# Substitutions in a minibinder against a Cohnella DUF2087 domain-containing protein

A histidine, set in a loop among prolines and lysines, is the landmark of this site on the DUF2087 domain-containing protein from Cohnella. Helices rich in arginine flank the loop and give the surface a basic character. The binder is a helical minibinder of 66 residues.

Target sequence: MNKFEERFPVTDRERSDLIQRFFPKGPDGPLSHIPKKEKRKLVVLRHLADTFEPGKRYTEKEVNEALKARFEDHATLRRNLIDYRFMDREPNGSHYWLRTTDAAERGEPERG

Starting binder sequence: SEEEREMTRLVRKAFSEFALKFKLDSPEDVKKLANKAAEKLKGYAKSPLFKKVFKKIYNEYLEDVQ

Structure prediction before any mutation:
Amino acid sequence: MNKFEERFPVTDRERSDLIQRFFPKGPDGPLSHIPKKEKRKLVVLRHLADTFEPGKRYTEKEVNEALKARFEDHATLRRNLIDYRFMDREPNGSHYWLRTTDAAERGEPERG
Amino acid sequence: SEEEREMTRLVRKAFSEFALKFKLDSPEDVKKLANKAAEKLKGYAKSPLFKKVFKKIYNEYLEDVQ
């Protein structure tokens, strides 16, 4: 759980209900819309982030293809995954990877 | 209650069915979605429980785009 998620605690039941709402064809299917409220948005982003392999490095194209299968505006999803610290990237944008929760839990500053 | 939970499941399913068919960017989009869900569920239109649950779920979708 990262520092944004700590501000918006959610029960397992709330999470399950939100996932069913935002992924109407199942948790592995397409996203219907990106919610504007942060609690709901963080649940969606965590769910999407968890589909990436820990320790694996992805090109931007690979991230885009994975997210495009979930939502038409994959660029917004990719930006949100970075901004809300679920994923990280090289400064030049060449590679992306799943962030570890330990760094986010400590609240350490991160360079974008 | 059990009846409210079942009604909620039914209404959520109807909204979810059409949620992938619309770009949901504005309250107007949510209104179009809700109209489709209401048409599908028109057989329940007289139920006070349906009206309550439908309004609750409609407001949830409005909150997502505001």

All structures and binding effects here come from computed models of the complex, and none has been measured.

In the starting model, the target's His33 meets binder residues Leu24, Tyr61 and Asp64. Binder Leu20 lies against an earlier stretch of the same loop, while Glu60, Glu63 and Asp64 on helix 3 face the target's Arg21, Lys37 and Arg40. Each mutant is built on the running best and compared with it.

## Ser16Leu

Ser16Leu is predicted to be strongly deleterious. The serine, on binder helix 1, only grazes the target's Gln20, Arg21 and Pro24, and with leucine the complex can no longer be modelled with confidence. Light contact need not mean spare room: a larger side chain may hold the helix away from the target.

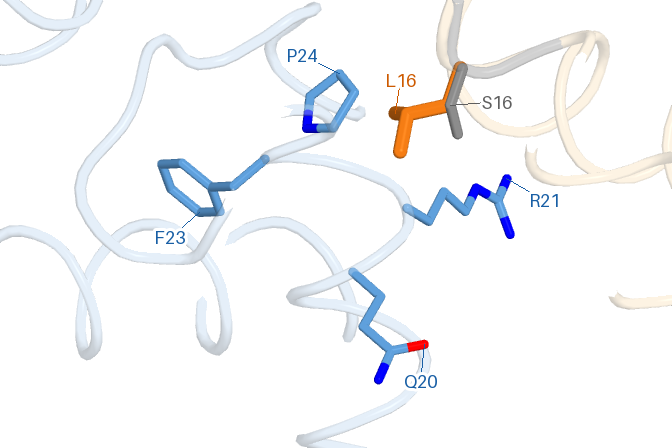
Ser16Leu laid onto the earlier pose near target Gln20, Arg21, Phe23 and Pro24, with the old side chain in gray, the new one in orange and target residues in blue. In every panel, a dashed line is a polar contact in that particular model; a bond that most other predictions lack is treated as absent in the text.

## Leu20Met

Leu20Met also has a strongly deleterious predicted effect. Leu20, on helix 1, rests against the target's Pro24, Lys25, Pro30 and Ser32, whereas the methionine mutant finds no reliable binding position. Methionine is hydrophobic too, but it is unbranched and more flexible, so this patch probably selects for shape as well.

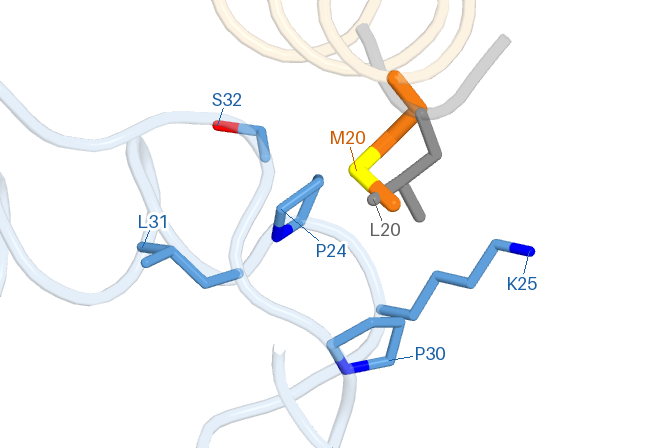
Leu20Met beside target Pro24, Lys25, Pro30, Leu31 and Ser32.

## Glu63Ala

On helix 3, Glu63Ala is predicted to be highly deleterious. The glutamate lies along the target's Lys37 and forms salt bridges with both Lys37 and Arg40. Alanine has neither the charge nor the reach to do this, which may be why the mutant's placement becomes uncertain.

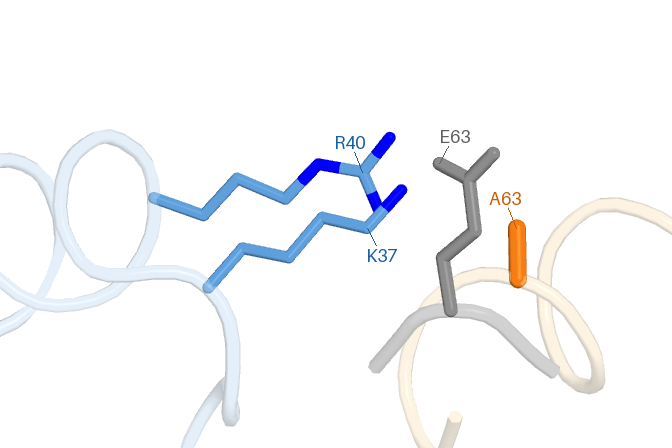
Glu63Ala with target Lys37 and Arg40.

## Arg12Ala

Arg12Ala is predicted to be strongly beneficial. Arg12, on binder helix 1, puts a positive charge close to the target's Arg21, while the alanine makes no consistent contact in this model. The gain most likely comes from removing repulsion, although shedding a bulky side chain could help too. This mutant becomes the running best, and Ala12 is carried forward.

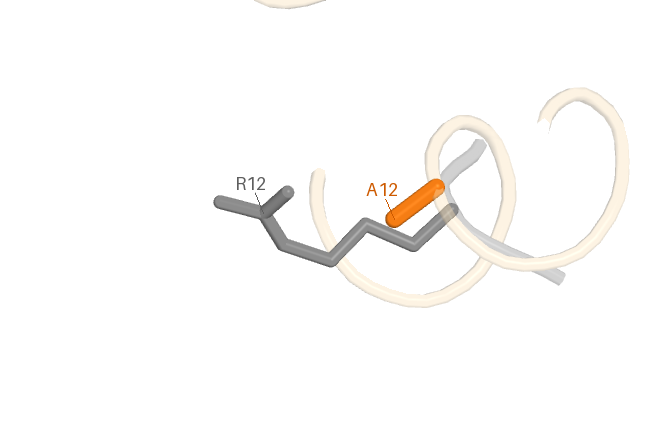
Arg12Ala, with no target residue close enough to be drawn.

## Glu63Asp

The prediction for Glu63Asp is deleterious. In the running best, Glu63 leans on the target's Lys37 and pairs with Arg40. Aspartate keeps the Lys37 contact but loses the salt bridge, presumably because it is one methylene shorter. Together with the alanine mutant, this suggests that the position needs a negative charge held far enough from the helix.

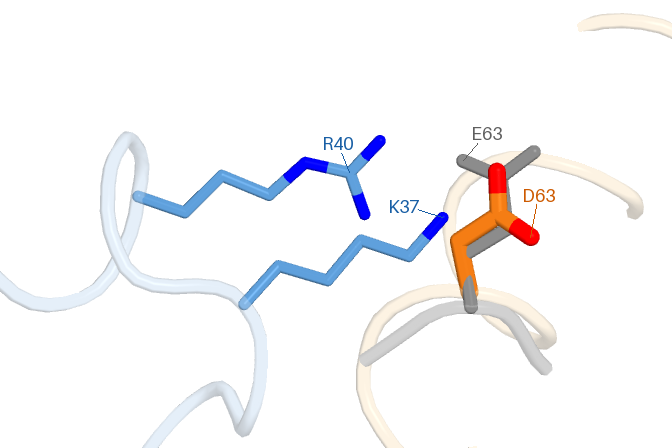
Glu63Asp with target Lys37 and Arg40.

## Ser16Leu on the Ala12 background

Made on the current running best, Ser16Leu is again predicted to be strongly deleterious. Ser16 now sits against the target's Pro24, and leucine once more leaves the complex without a dependable arrangement. Trimming residue 12, one helical turn away, does not appear to make room for it.

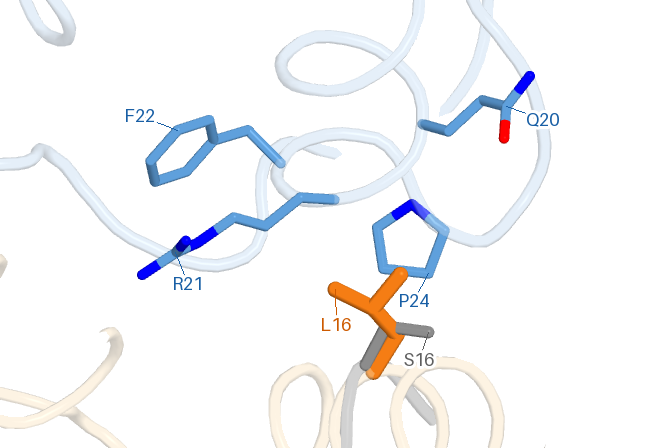
Ser16Leu laid onto the earlier pose near target Gln20, Arg21, Phe22 and Pro24.

## Glu39Lys

Glu39Lys is predicted to be neutral. The position lies on binder helix 2, and neither glutamate nor lysine keeps up any contact with the target. A charge reversal seems to matter little away from the interface, even against a basic site. The running best keeps Glu39.

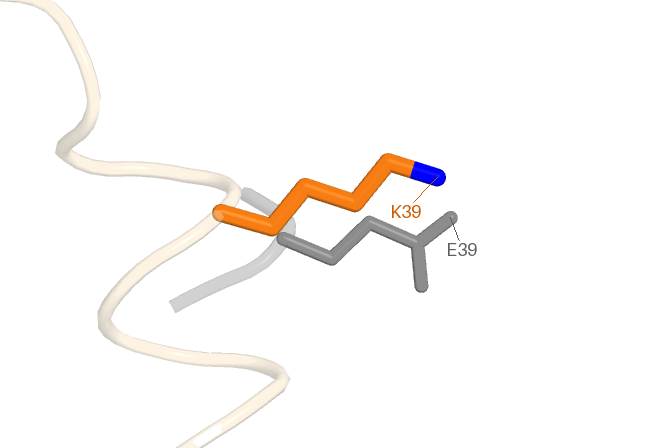
Glu39Lys, with no target residue near enough to be shown.

## Gln66Arg

At the binder's C-terminus, Gln66Arg is predicted to be deleterious. Glutamine and arginine both just brush the target's Lys36, so the contacts do not explain the difference. An added positive charge next to that lysine is a plausible cause.

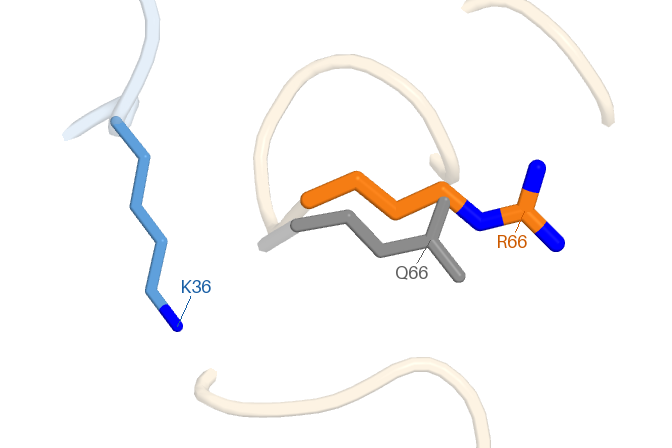
Gln66Arg beside target Lys36.

## Glu60Gln

A strongly deleterious effect is predicted for Glu60Gln. Glu60, on helix 3, forms a salt bridge with the target's Arg21, and its backbone hydrogen-bonds to Arg21 and Arg40. The glutamine mutant cannot be placed reliably on the target. Since glutamine is almost the same size and leaves the backbone groups intact, the missing charge is the likely reason.

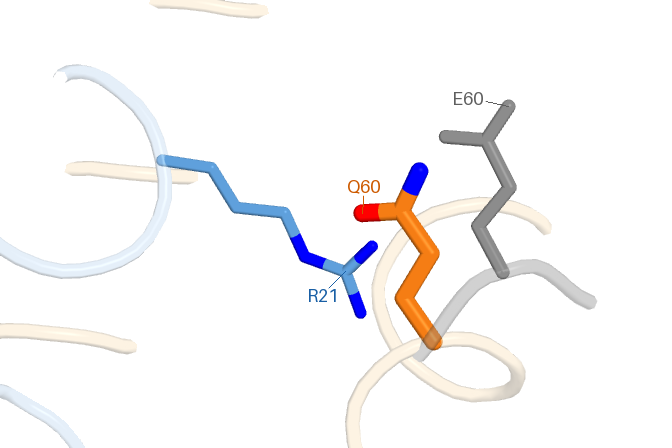
Glu60Gln beside target Arg21.

## Ala19Gly

Ala19Gly, on helix 1, is predicted to be severely deleterious. The alanine has only marginal contact with the target's Ser32 and His33, yet glycine gives no trustworthy model of the complex. So light a contact hardly accounts for the result. Glycine favors helices much less than alanine does, and it may loosen the turn that presents Leu20.

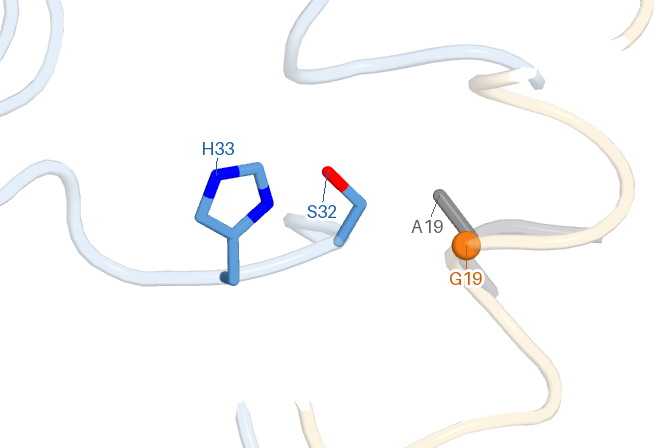
Ala19Gly near target Ser32 and His33.

## Leu20Ile

For Leu20Ile, the predicted effect is strongly deleterious. Leucine still covers the target's Pro24, Lys25, Pro30 and Ser32, but its isomer yields no settled binding mode. Isoleucine branches closer to the backbone, so it places the same bulk differently. As with methionine, hydrophobicity without leucine's shape appears to be insufficient.

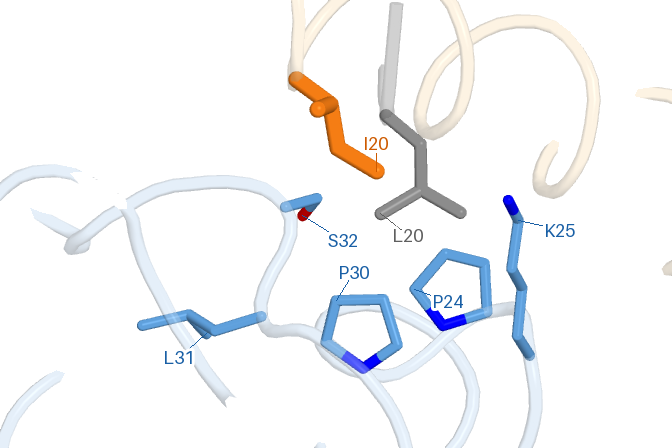
Leu20Ile beside target Pro24, Lys25, Pro30, Leu31 and Ser32.

## Asp64Gly

Asp64Gly is predicted to be highly deleterious. Near the end of helix 3, Asp64 forms salt bridges with the target's Arg21 and Arg40, lies against Phe22, His33 and Pro35, and hydrogen-bonds to His33. Its backbone also pairs with that of Lys36.

With glycine, the binder's position becomes unreliable. The substitution removes charge, packing and side-chain hydrogen bonding while freeing the backbone, and this mutant cannot show which change matters most.

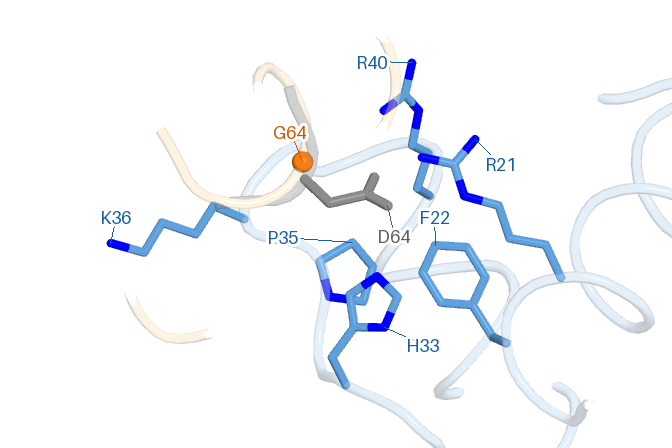
Asp64Gly laid onto the earlier pose among target Arg21, Phe22, His33, Pro35, Lys36 and Arg40.

## Tyr61Arg

Tyr61Arg, also on helix 3, is strongly deleterious in the prediction. The tyrosine rests against the target's Arg21 and His33, both of which have flat groups that suit an aromatic partner. No credible complex emerges with arginine. Losing the ring and bringing a positive charge toward Arg21 could both contribute.

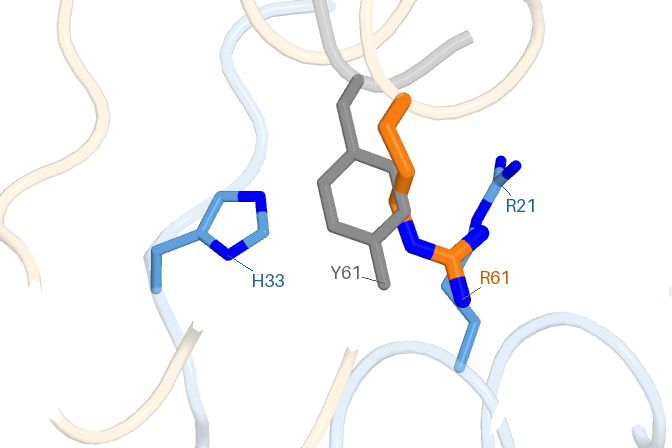
Tyr61Arg with target Arg21 and His33.

## Asn59Glu

Asn59Glu is predicted to be strongly beneficial. Neither residue at this helix 3 position makes lasting contact with the target, and the changes appear elsewhere. On binder helix 1, Glu2 gains a salt bridge with the target's Arg13, while Arg5 settles against Arg13 and pairs with target Asp17. On helix 3, Glu60 loses its backbone hydrogen bonds to Arg21 and Arg40, and Glu63 loses its salt bridge with Arg40.

The extra negative charge may suit the basic site and favor a small shift that engages the start of helix 1, though no direct contact establishes this. The mutant becomes the running best, carrying both Ala12 and Glu59.

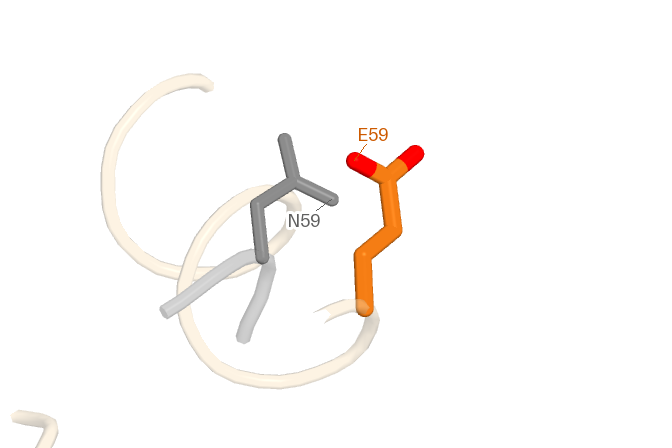
Asn59Glu, with no target residue within drawing range.

## Glu2Tyr

Glu2Tyr is predicted to be deleterious. Glu2, at the start of helix 1, pairs with the target's Arg13, whereas tyrosine holds no stable contact. Binder Glu17 comes to rest on target Pro24, but this apparently does not make up for the lost salt bridge. The running best keeps Glu2.

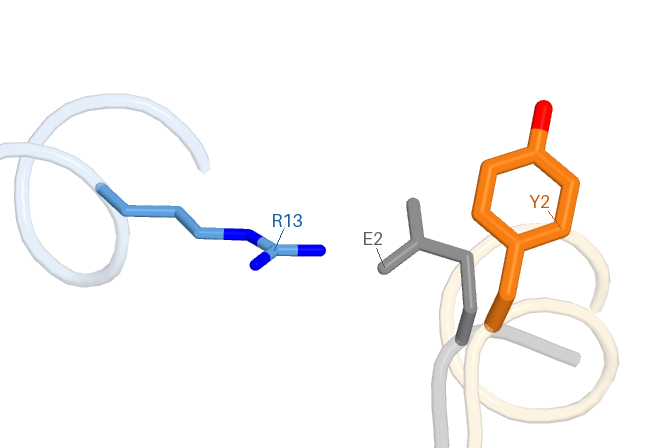
Glu2Tyr near target Arg13.

## Ser16Thr

Ser16Thr has a strongly deleterious predicted effect. In the running best, Ser16 hydrogen-bonds to the backbone of the target's Arg21 and nestles against Pro24. Threonine retains a hydroxyl, yet the complex is no longer modelled with confidence. Both threonine and leucine are larger than serine, which points to a tight space where even an extra methyl is too much.

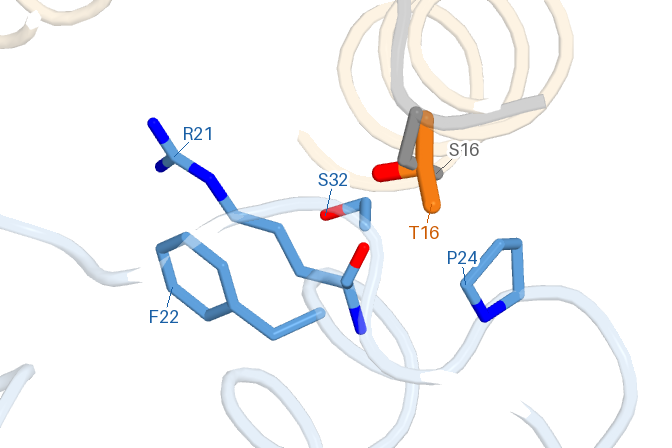
Ser16Thr laid onto the earlier pose near target Arg21, Phe22, Pro24 and Ser32.

## The overall best design

The best design is Arg12Ala/Asn59Glu. It is predicted to be a large improvement over the starting binder, and its interface is modelled with confidence.

Final binder sequence: SEEEREMTRLVAKAFSEFALKFKLDSPEDVKKLANKAAEKLKGYAKSPLFKKVFKKIYEEYLEDVQ

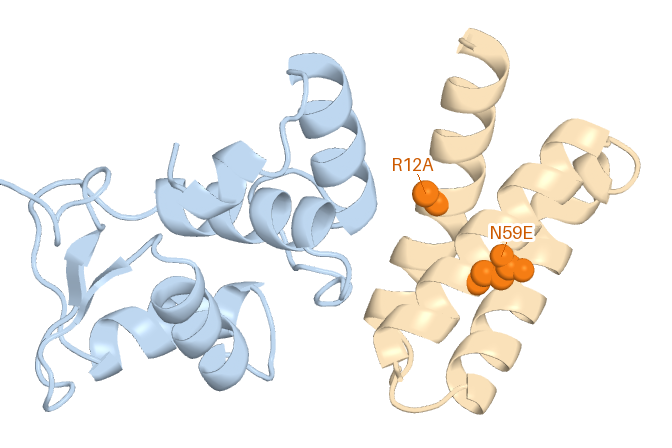
The whole final complex, with the target in pale blue, the binder in pale orange and the side chains that differ from the start as orange spheres.

## What this target wants from a binder

On binder helix 1, the predictions favor a close fit to the target's loop. Position 20 wants leucine against Pro24, Lys25, Pro30 and Ser32, and position 16 wants a small serine that can reach the backbone of Arg21. Alanine is preferred to glycine at 19 and to arginine at 12, where it touches Arg21 in the final model. Glutamate at 2 pairs with target Arg13. Binder Arg5 and Arg9 also contact target Asp17 and Gln20, respectively, but neither has been varied.

On helix 3, the predictions favor acidic side chains and an aromatic ring. In the final model, Glu60 pairs with the target's Arg21 and Arg40, and Glu63 with Lys37. Asp64 hydrogen-bonds to His33 and the backbone of Lys36, while Tyr61 joins the untested Leu24 against His33. Glutamate is also favored at 59, despite making no steady contact.

The changes to avoid, according to these models, are positive charge near the target's Arg21 or Lys36, neutralizing or shortening the interface glutamates, extra bulk at 16, methionine or isoleucine at 20, and glycine at 19 or 64.